The target is Immunity protein 7 of a polymorphic toxin system from Thermomonosporaceae.

Target sequence, which may be one domain of the protein: MAEWALRAETAAGRSYDAPNEALLLRLLGELGPGNQFLVVDRLDAPNDQHYMQIYRELDGTYTIEYRTGAADQHFETGAADLRQTFTVLTGWATGSPDWREGHDWRQWPVP

Starting nanobody, numbered sequentially along the chain: QVQLVESGGGLVQPGRSLRLSCAASGYTVSNYWNAWYRQAPGKQRELVASIDTYGITNYADSVKGRFTISRDNGKNTVYLQMNSLKPEDTAVYYCNVHGRVYWGQGTQVTVSS

This is the structural model for those sequences.
Amino acid sequence: MAEWALRAETAAGRSYDAPNEALLLRLLGELGPGNQFLVVDRLDAPNDQHYMQIYRELDGTYTIEYRTGAADQHFETGAADLRQTFTVLTGWATGSPDWREGHDWRQWPVP
Amino acid sequence: QVQLVESGGGLVQPGRSLRLSCAASGYTVSNYWNAWYRQAPGKQRELVASIDTYGITNYADSVKGRFTISRDNGKNTVYLQMNSLKPEDTAVYYCNVHGRVYWGQGTQVTVSS
């Protein structure tokens, strides 16, 4: 199976090439005021429209968003805690066929 | 629907100032993380300034003390005030909302003698 080339970036402006799972967990744990999101890009994808973003909401829950190819292919779900969020992120990052399971994904409206 | 309209770019001499604006519709700017990024030719896009929903700002080290991000909730607009401009600030500047989700088209800033 092909190994994905990943880059993690945070709202605080830090960037990490080839993040492993321990780093992804640490970055998720650091989300909060002053650092509200983590984005992970698939750099080996055909364009910059292939990523997952994790946004920490003011109420302490998480919004998980992914884009697959285009602005009209943008989906989101909520997650109650860090464990659920980490499971989705790592499943997506490793190309697991079931990473969407157990969540109700809503397609975003586009302009 | 979400729309971002950027303005305020241009050609200026070193030491001068510019103010970039990002007029937003379809959402309320104070409810979201807002940022300015820039990208010079041949370089990766970099975060310049951000303001989160708590009002906490962040700046790249290269612009601290010279640039200020702010928002005017009455006009639903985010600003980047750029003072003491240097040639290395030359780039296309992008307005961004909610992390990777919404981007403006970019506005060119050129600082040249």

All structures here are computed, and every effect described rests on a model's assessment of the predicted interface, not on measurement.

## Variant 1: H98Q+R100L

H98Q+R100L, in CDR3, is predicted to diminish binding sharply. In the starting template, H98 hydrogen-bonds to target E65 and rests against Y55, while R100 forms a salt bridge with target D41. Leucine cannot pair with that carboxylate, and glutamine lacks a ring. The variant has no reliable pose, and the two effects cannot be separated.

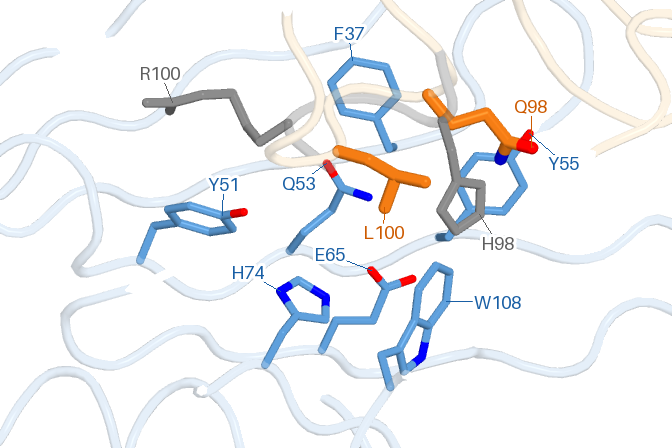
H98Q+R100L laid onto the template's pose near target Y51, Q53, Y55 and E65, with old side chains gray, new ones orange and target residues blue. Only one of the repeated predictions is pictured each time, with dashes for its possible hydrogen bonds; the text follows the consensus of the predictions, so the two can differ.

## Variant 2: Y102F

With Y102F, predicted affinity is essentially unchanged. Either ring at this CDR3 position lies against target W108, so the hydroxyl appears dispensable here. The template keeps Y102.

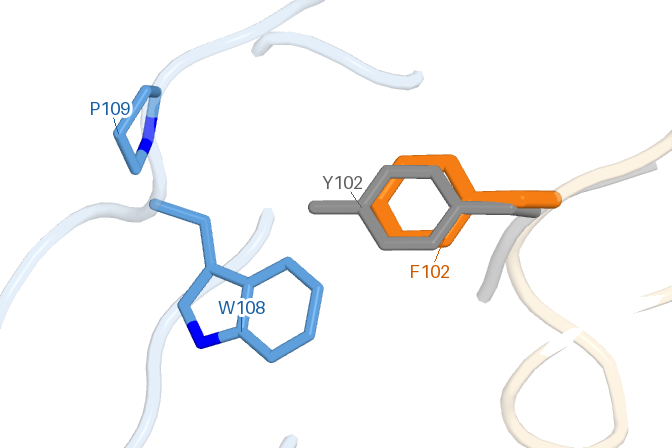
Y102F beside target W108 and P109.

## Variant 3: Y54D+G99Y

Predicted affinity falls with Y54D+G99Y. In CDR2, Y54 covers target P33 and L58, nonpolar surfaces that would suit aspartate poorly. In CDR3, G99 only grazes target F37 and Q53. The model cannot place this variant with confidence, leaving the role of each new side chain uncertain.

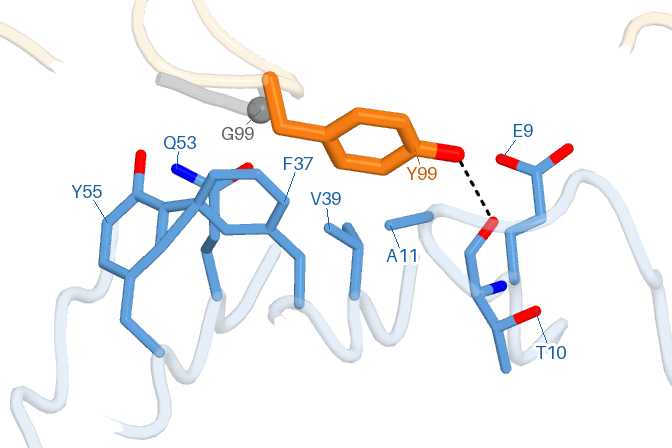
G99Y near target E9, F37, V39, Q53 and Y55.

## Variant 4: G99Y

G99Y alone is predicted to boost binding. Where glycine offered almost nothing, the tyrosine packs against target F37 and V39, hydrogen-bonds to E9 and makes a backbone hydrogen bond with Y55. Covering this hydrophobic patch probably outweighs the contacts that binder W33 loses with target A11 and Y55. The comparison also implicates Y54D in the previous decline. This variant becomes the template.

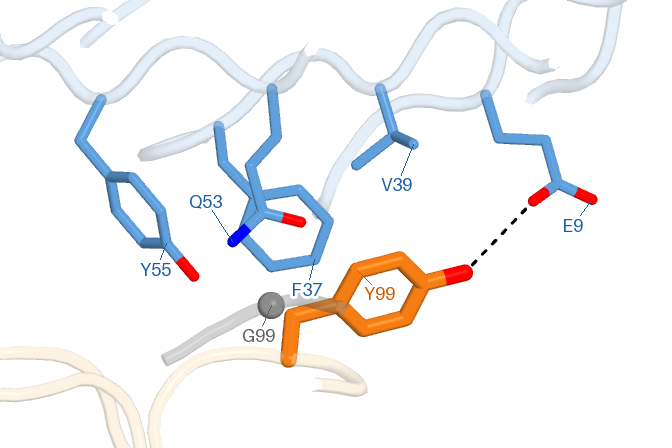
G99Y with target E9, F37, V39, Q53 and Y55.

## Variant 5: W33H+R100H

For W33H+R100H, predicted affinity is lower. In CDR1, the smaller H33 still meets target F37. At binder position 100, the salt bridge to target D41 becomes a hydrogen bond, and the bond to the D48 backbone disappears. Histidine is mostly neutral and less hydrophobic than tryptophan, so lost charge, reduced burial or both could be responsible.

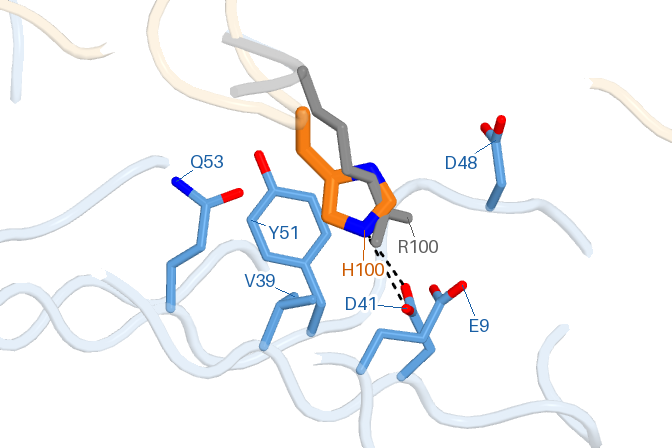
R100H among target D41, D48, Y51 and Q53.

## Variant 6: H98N

Predicted affinity falls when H98N is introduced. Asparagine still hydrogen-bonds to target Q53, Y55 and E65 and touches Y55 and W108, but no longer packs against E65. The position seems to need more than hydrogen bonding, perhaps the breadth of the imidazole ring.

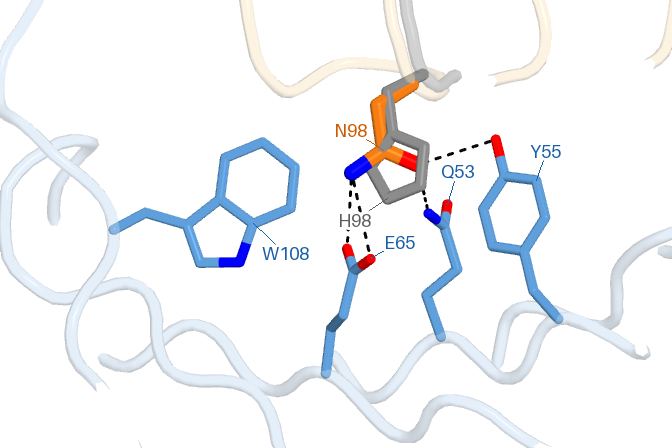
H98N amid target Q53, Y55, E65 and W108.

## Variant 7: Y54W+R100K

Y54W+R100K raises predicted affinity. Like the tyrosine, W54 contacts target G32, P33, Q36 and L58, and it adds packing against R56 and E57 while giving up a hydrogen bond to the E57 backbone. K100 preserves the salt bridge to target D41 and the contact with Y51, and also lies along V39 and Q53. A broader ring with a conserved charge is a plausible explanation, although neither substitution is isolated. Both enter the template.

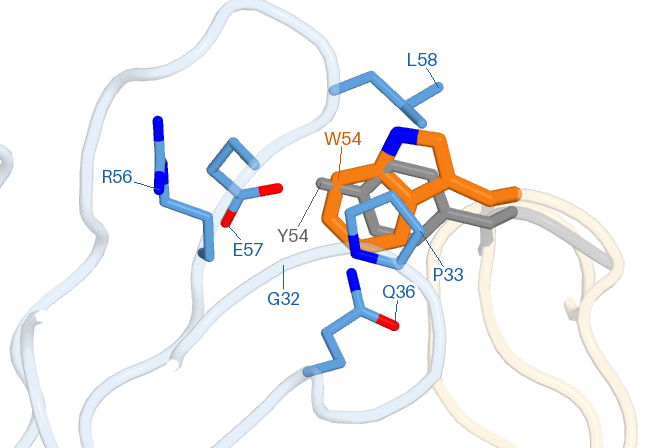
Y54W against target G32, P33, Q36, R56, E57 and L58.

## Variant 8: W33D+D52N

Predicted affinity is far lower for W33D+D52N, and no dependable pose emerges. In the template, W33 packs against target F37, while D52 in CDR2 hydrogen-bonds to the target's G34 backbone and touches Q36. Replacing an indole with a carboxylate beside F37 is the harsher change chemically, but neutralizing D52 may also contribute.

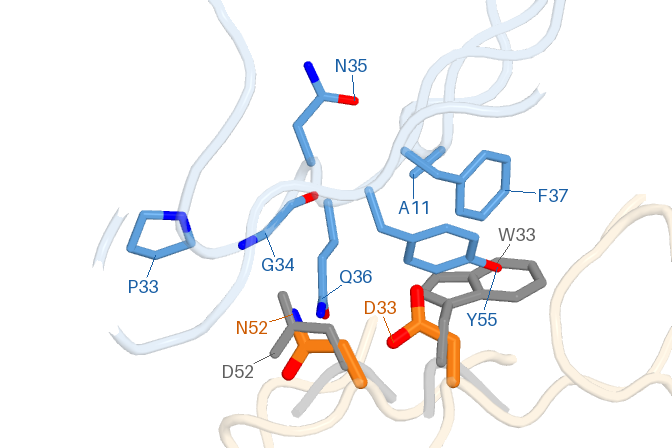
W33D+D52N near target G34, Q36, F37 and Y55.

## Variant 9: T53P+V101F

T53P+V101F is predicted to diminish binding greatly. Proline in CDR2 retains threonine's packing on target Q36 and L58 but loses its hydrogen bonds to Q36. In CDR3, V101 touches only target W108, whereas F101 also reaches R67, H74 and P111. These additional contacts do not translate into a better prediction, and the cause of the decline is unclear.

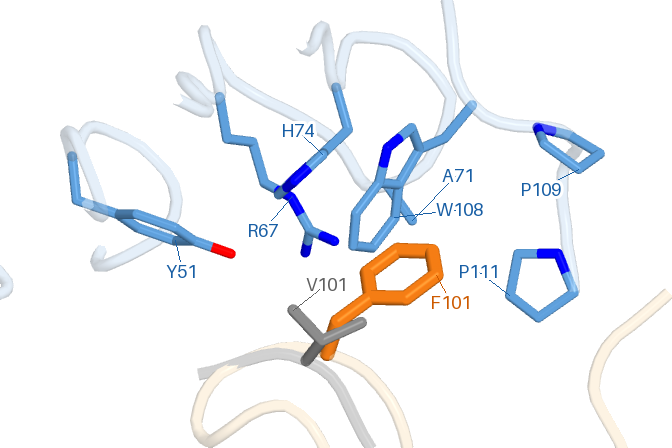
V101F among target R67, H74, W108 and P111.

## Variant 10: T53P+Y102V

With T53P+Y102V, predicted affinity rises. P53 again trades away the hydrogen bonds to target Q36 while staying against Q36 and L58. V102 packs on target W108, which Y102 scarcely reaches in the template. Binder Y27 and framework residue V2 also meet W108, and V2 contacts target P109.

The smaller valine may let these residues gather around the tryptophan, and proline may stiffen CDR2, but their contributions are not separated. Proline is evidently tolerable here, which casts suspicion on V101F in variant 9. The template now carries both substitutions.

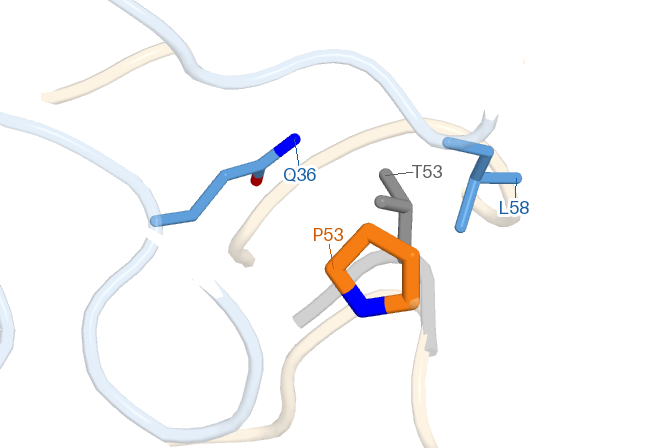
T53P beside target Q36 and L58.

## Variant 11: Y32G+Y99F

Y32G+Y99F lowers predicted affinity. In CDR1, Y32 lies against target Y55 and E57 and hydrogen-bonds to E57, whereas glycine only brushes Q36. Binder N31 and W33 also lose their backbone bonds to that glutamine. F99 still covers target F37 and V39, though without the backbone bond to Y55. The greater disruption is in CDR1, but a cost from Y99F cannot be excluded.

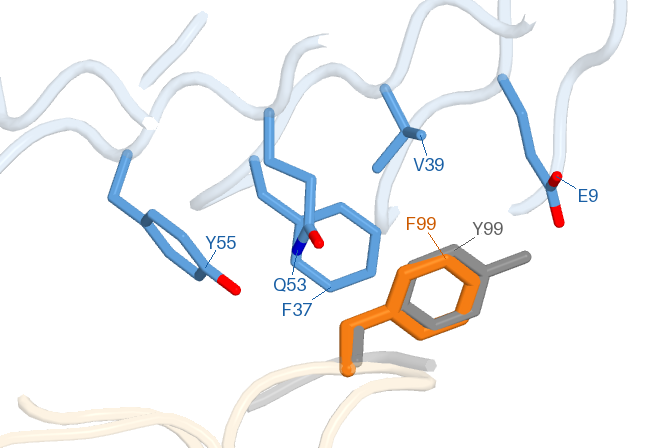
Y99F with target E9, F37, V39, Q53 and Y55.

## Variant 12: V101H

Predicted affinity falls steeply with V101H. The histidine abandons valine's contact with target W108, instead hydrogen-bonding to R67 and touching H74. Contacts of binder Y27 with target W108 and of binder V2 with P109 also vanish. A compact nonpolar residue seems better suited to keeping this cluster together.

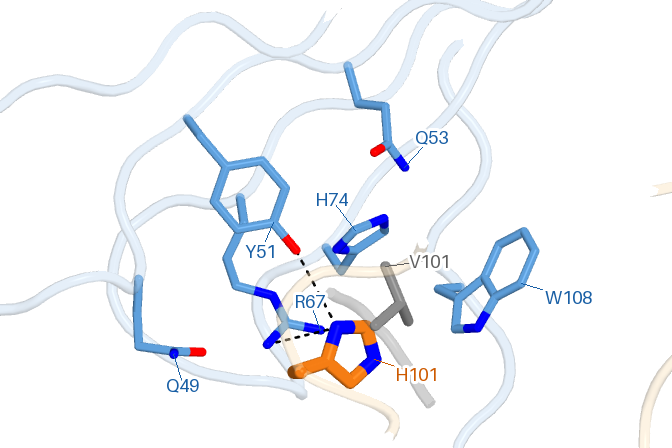
V101H near target R67, H74 and W108.

## Variant 13: H98N+V101H

For H98N+V101H, predicted affinity is lower than the template's. N98 stays against target Y55 but loses histidine's contacts with E65 and W108. H101 now hydrogen-bonds to target Y55 and E65 and packs on E65 and W108. It may partly take over the role of H98, which would explain a milder decline than with V101H alone.

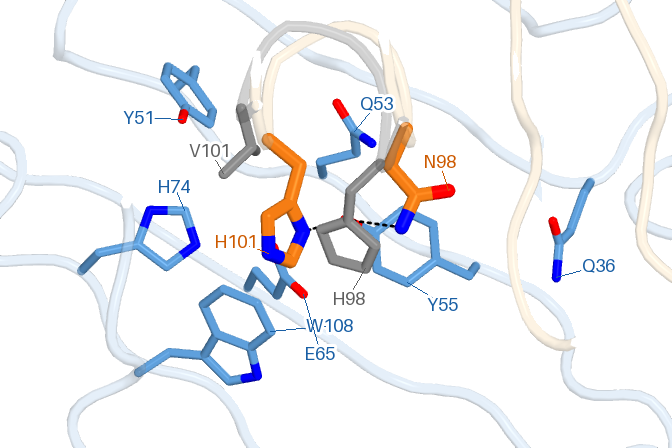
H98N+V101H around target Q53, Y55, E65 and W108.

## Variant 14: P53T+Y99D

P53T+Y99D is predicted to diminish binding severely. T53 recovers its hydrogen bonds to target Q36. D99 touches target F37 but loses tyrosine's contact with V39 and its backbone bonds to Q53 and Y55. Since threonine served in earlier templates, a charge on the hydrophobic patch is the likelier problem, though it is not tested alone.

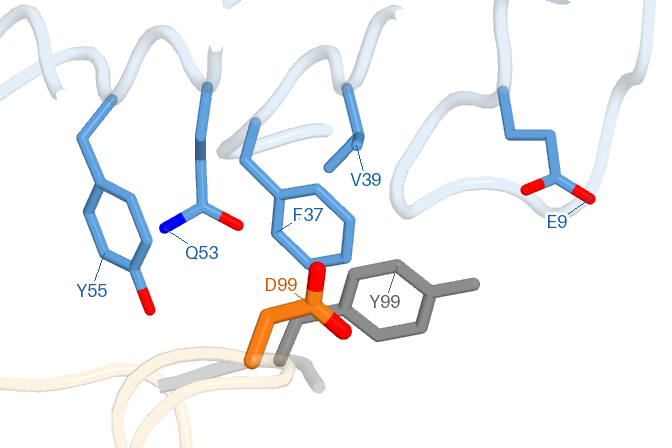
Y99D near target E9, F37, V39, Q53 and Y55.

## Variant 15: S30P+N31Y

Predicted affinity is much lower with S30P+N31Y, both in CDR1. In the template, S30 skims target L58 and N31 makes a backbone hydrogen bond with target Q36. Neither replacement holds a consistent contact. Proline's constraint or tyrosine's bulk might distort the loop.

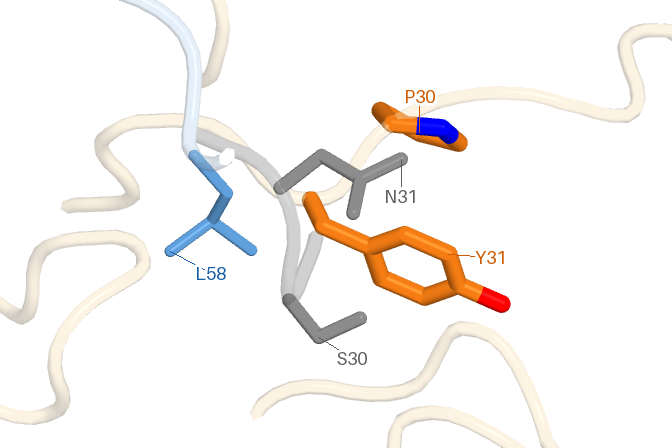
S30P+N31Y near target L58.

## Variant 16: P53M+H98L

With P53M+H98L, predicted affinity falls markedly. M53 keeps proline's contacts with target Q36 and L58 and adds E57. L98 still packs on target Y55 and W108 but cannot hydrogen-bond to E65, and binder V2 and Y27 detach from W108. Leaving E65 without this partner could be costly, as could freeing the CDR2 backbone.

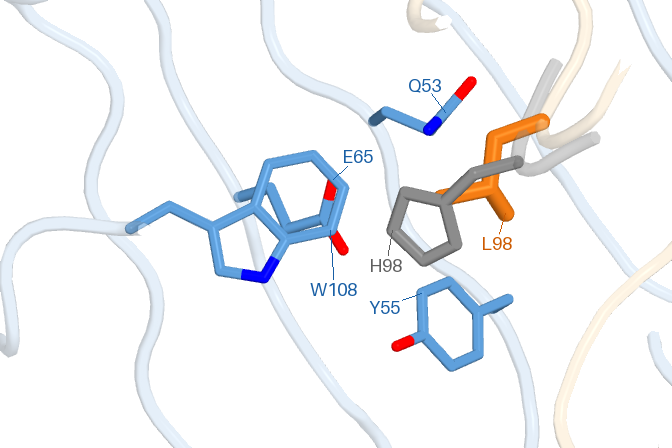
H98L amid target Q53, Y55, E65 and W108.

## Variant 17: H98N

On the present template, H98N alone lowers predicted affinity sharply. Asparagine retains contact with target Y55 but loses E65 and W108, and binder Y27 also leaves W108. Together with variant 6, this suggests that histidine is valuable for combining ring packing with a hydrogen bond. H98N and V101H are each more damaging alone than together, consistent with partial compensation in variant 13.

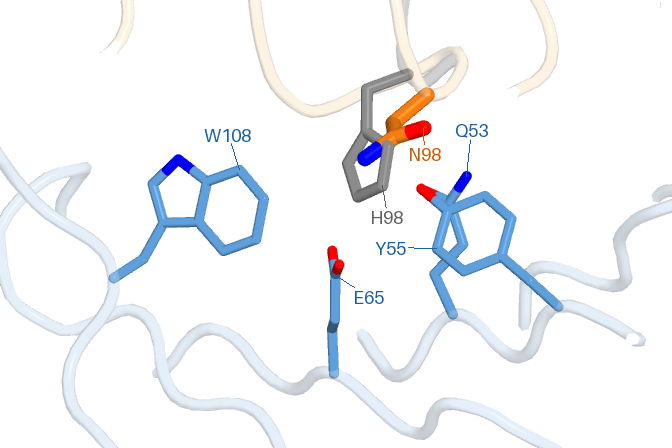
H98N with target Q53, Y55, E65 and W108.

## Variant 18: P53T+W54Y

P53T+W54Y, which restores the starting CDR2, gives a far lower predicted affinity. T53 regains hydrogen bonds to target Q36 but loses proline's contact with L58. Y54 keeps target G32, P33 and L58 but lacks tryptophan's contact with Q36. Binder N31 also loses its bond to Q36, and binder Y32 leaves target Y55. The proline and tryptophan pair may both cover this surface and help seat CDR1.

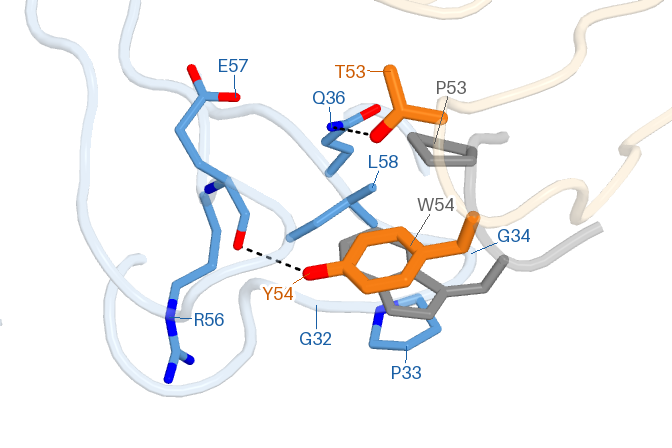
P53T+W54Y beside target G32, P33, Q36 and L58.

## The resulting design

The best design overall is variant 10, carrying T53P+Y54W+G99Y+R100K+Y102V. Its interface is modelled with confidence, and its predicted affinity is far higher than that of the starting nanobody.

Final sequence: QVQLVESGGGLVQPGRSLRLSCAASGYTVSNYWNAWYRQAPGKQRELVASIDPWGITNYADSVKGRFTISRDNGKNTVYLQMNSLKPEDTAVYYCNVHYKVVWGQGTQVTVSS

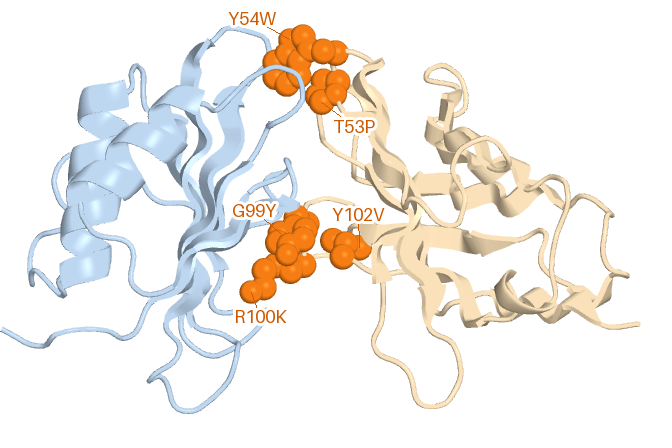
The final complex, with the target pale blue, the binder pale orange and side chains that differ from the start as orange spheres.

The predictions favor a CDR3 that matches the mixed chemistry of the target's strands. Binder position 99 calls for an aromatic residue over target F37 and V39, and tyrosine there is the only gain shown by a single substitution. Position 98 favors histidine, which packs on target Y55 and W108 while hydrogen-bonding to E65. Position 100 appears to need a positive charge for target D41. Compact valines at 101 and 102 suit target W108, alongside binder V2 and Y27.

In CDR2, the predictions favor P53 and W54 over the target's loop surface around P33, Q36 and L58, with D52 retained beside target G34. In CDR1, they support keeping N31, Y32 and W33, which together engage target Q36, F37, Y55 and E57. Most of these preferences rest on paired substitutions and are correspondingly tentative.

The changes the predictions disfavor are aspartate in place of the aromatic residues at binder positions 33, 54 and 99, replacement of H98, loss of the charge at 100, and larger rings at 101. Extra contacts alone do not ensure higher predicted affinity; the favored side chains cover the target's hydrophobic patches while keeping partners for its D41 and E65.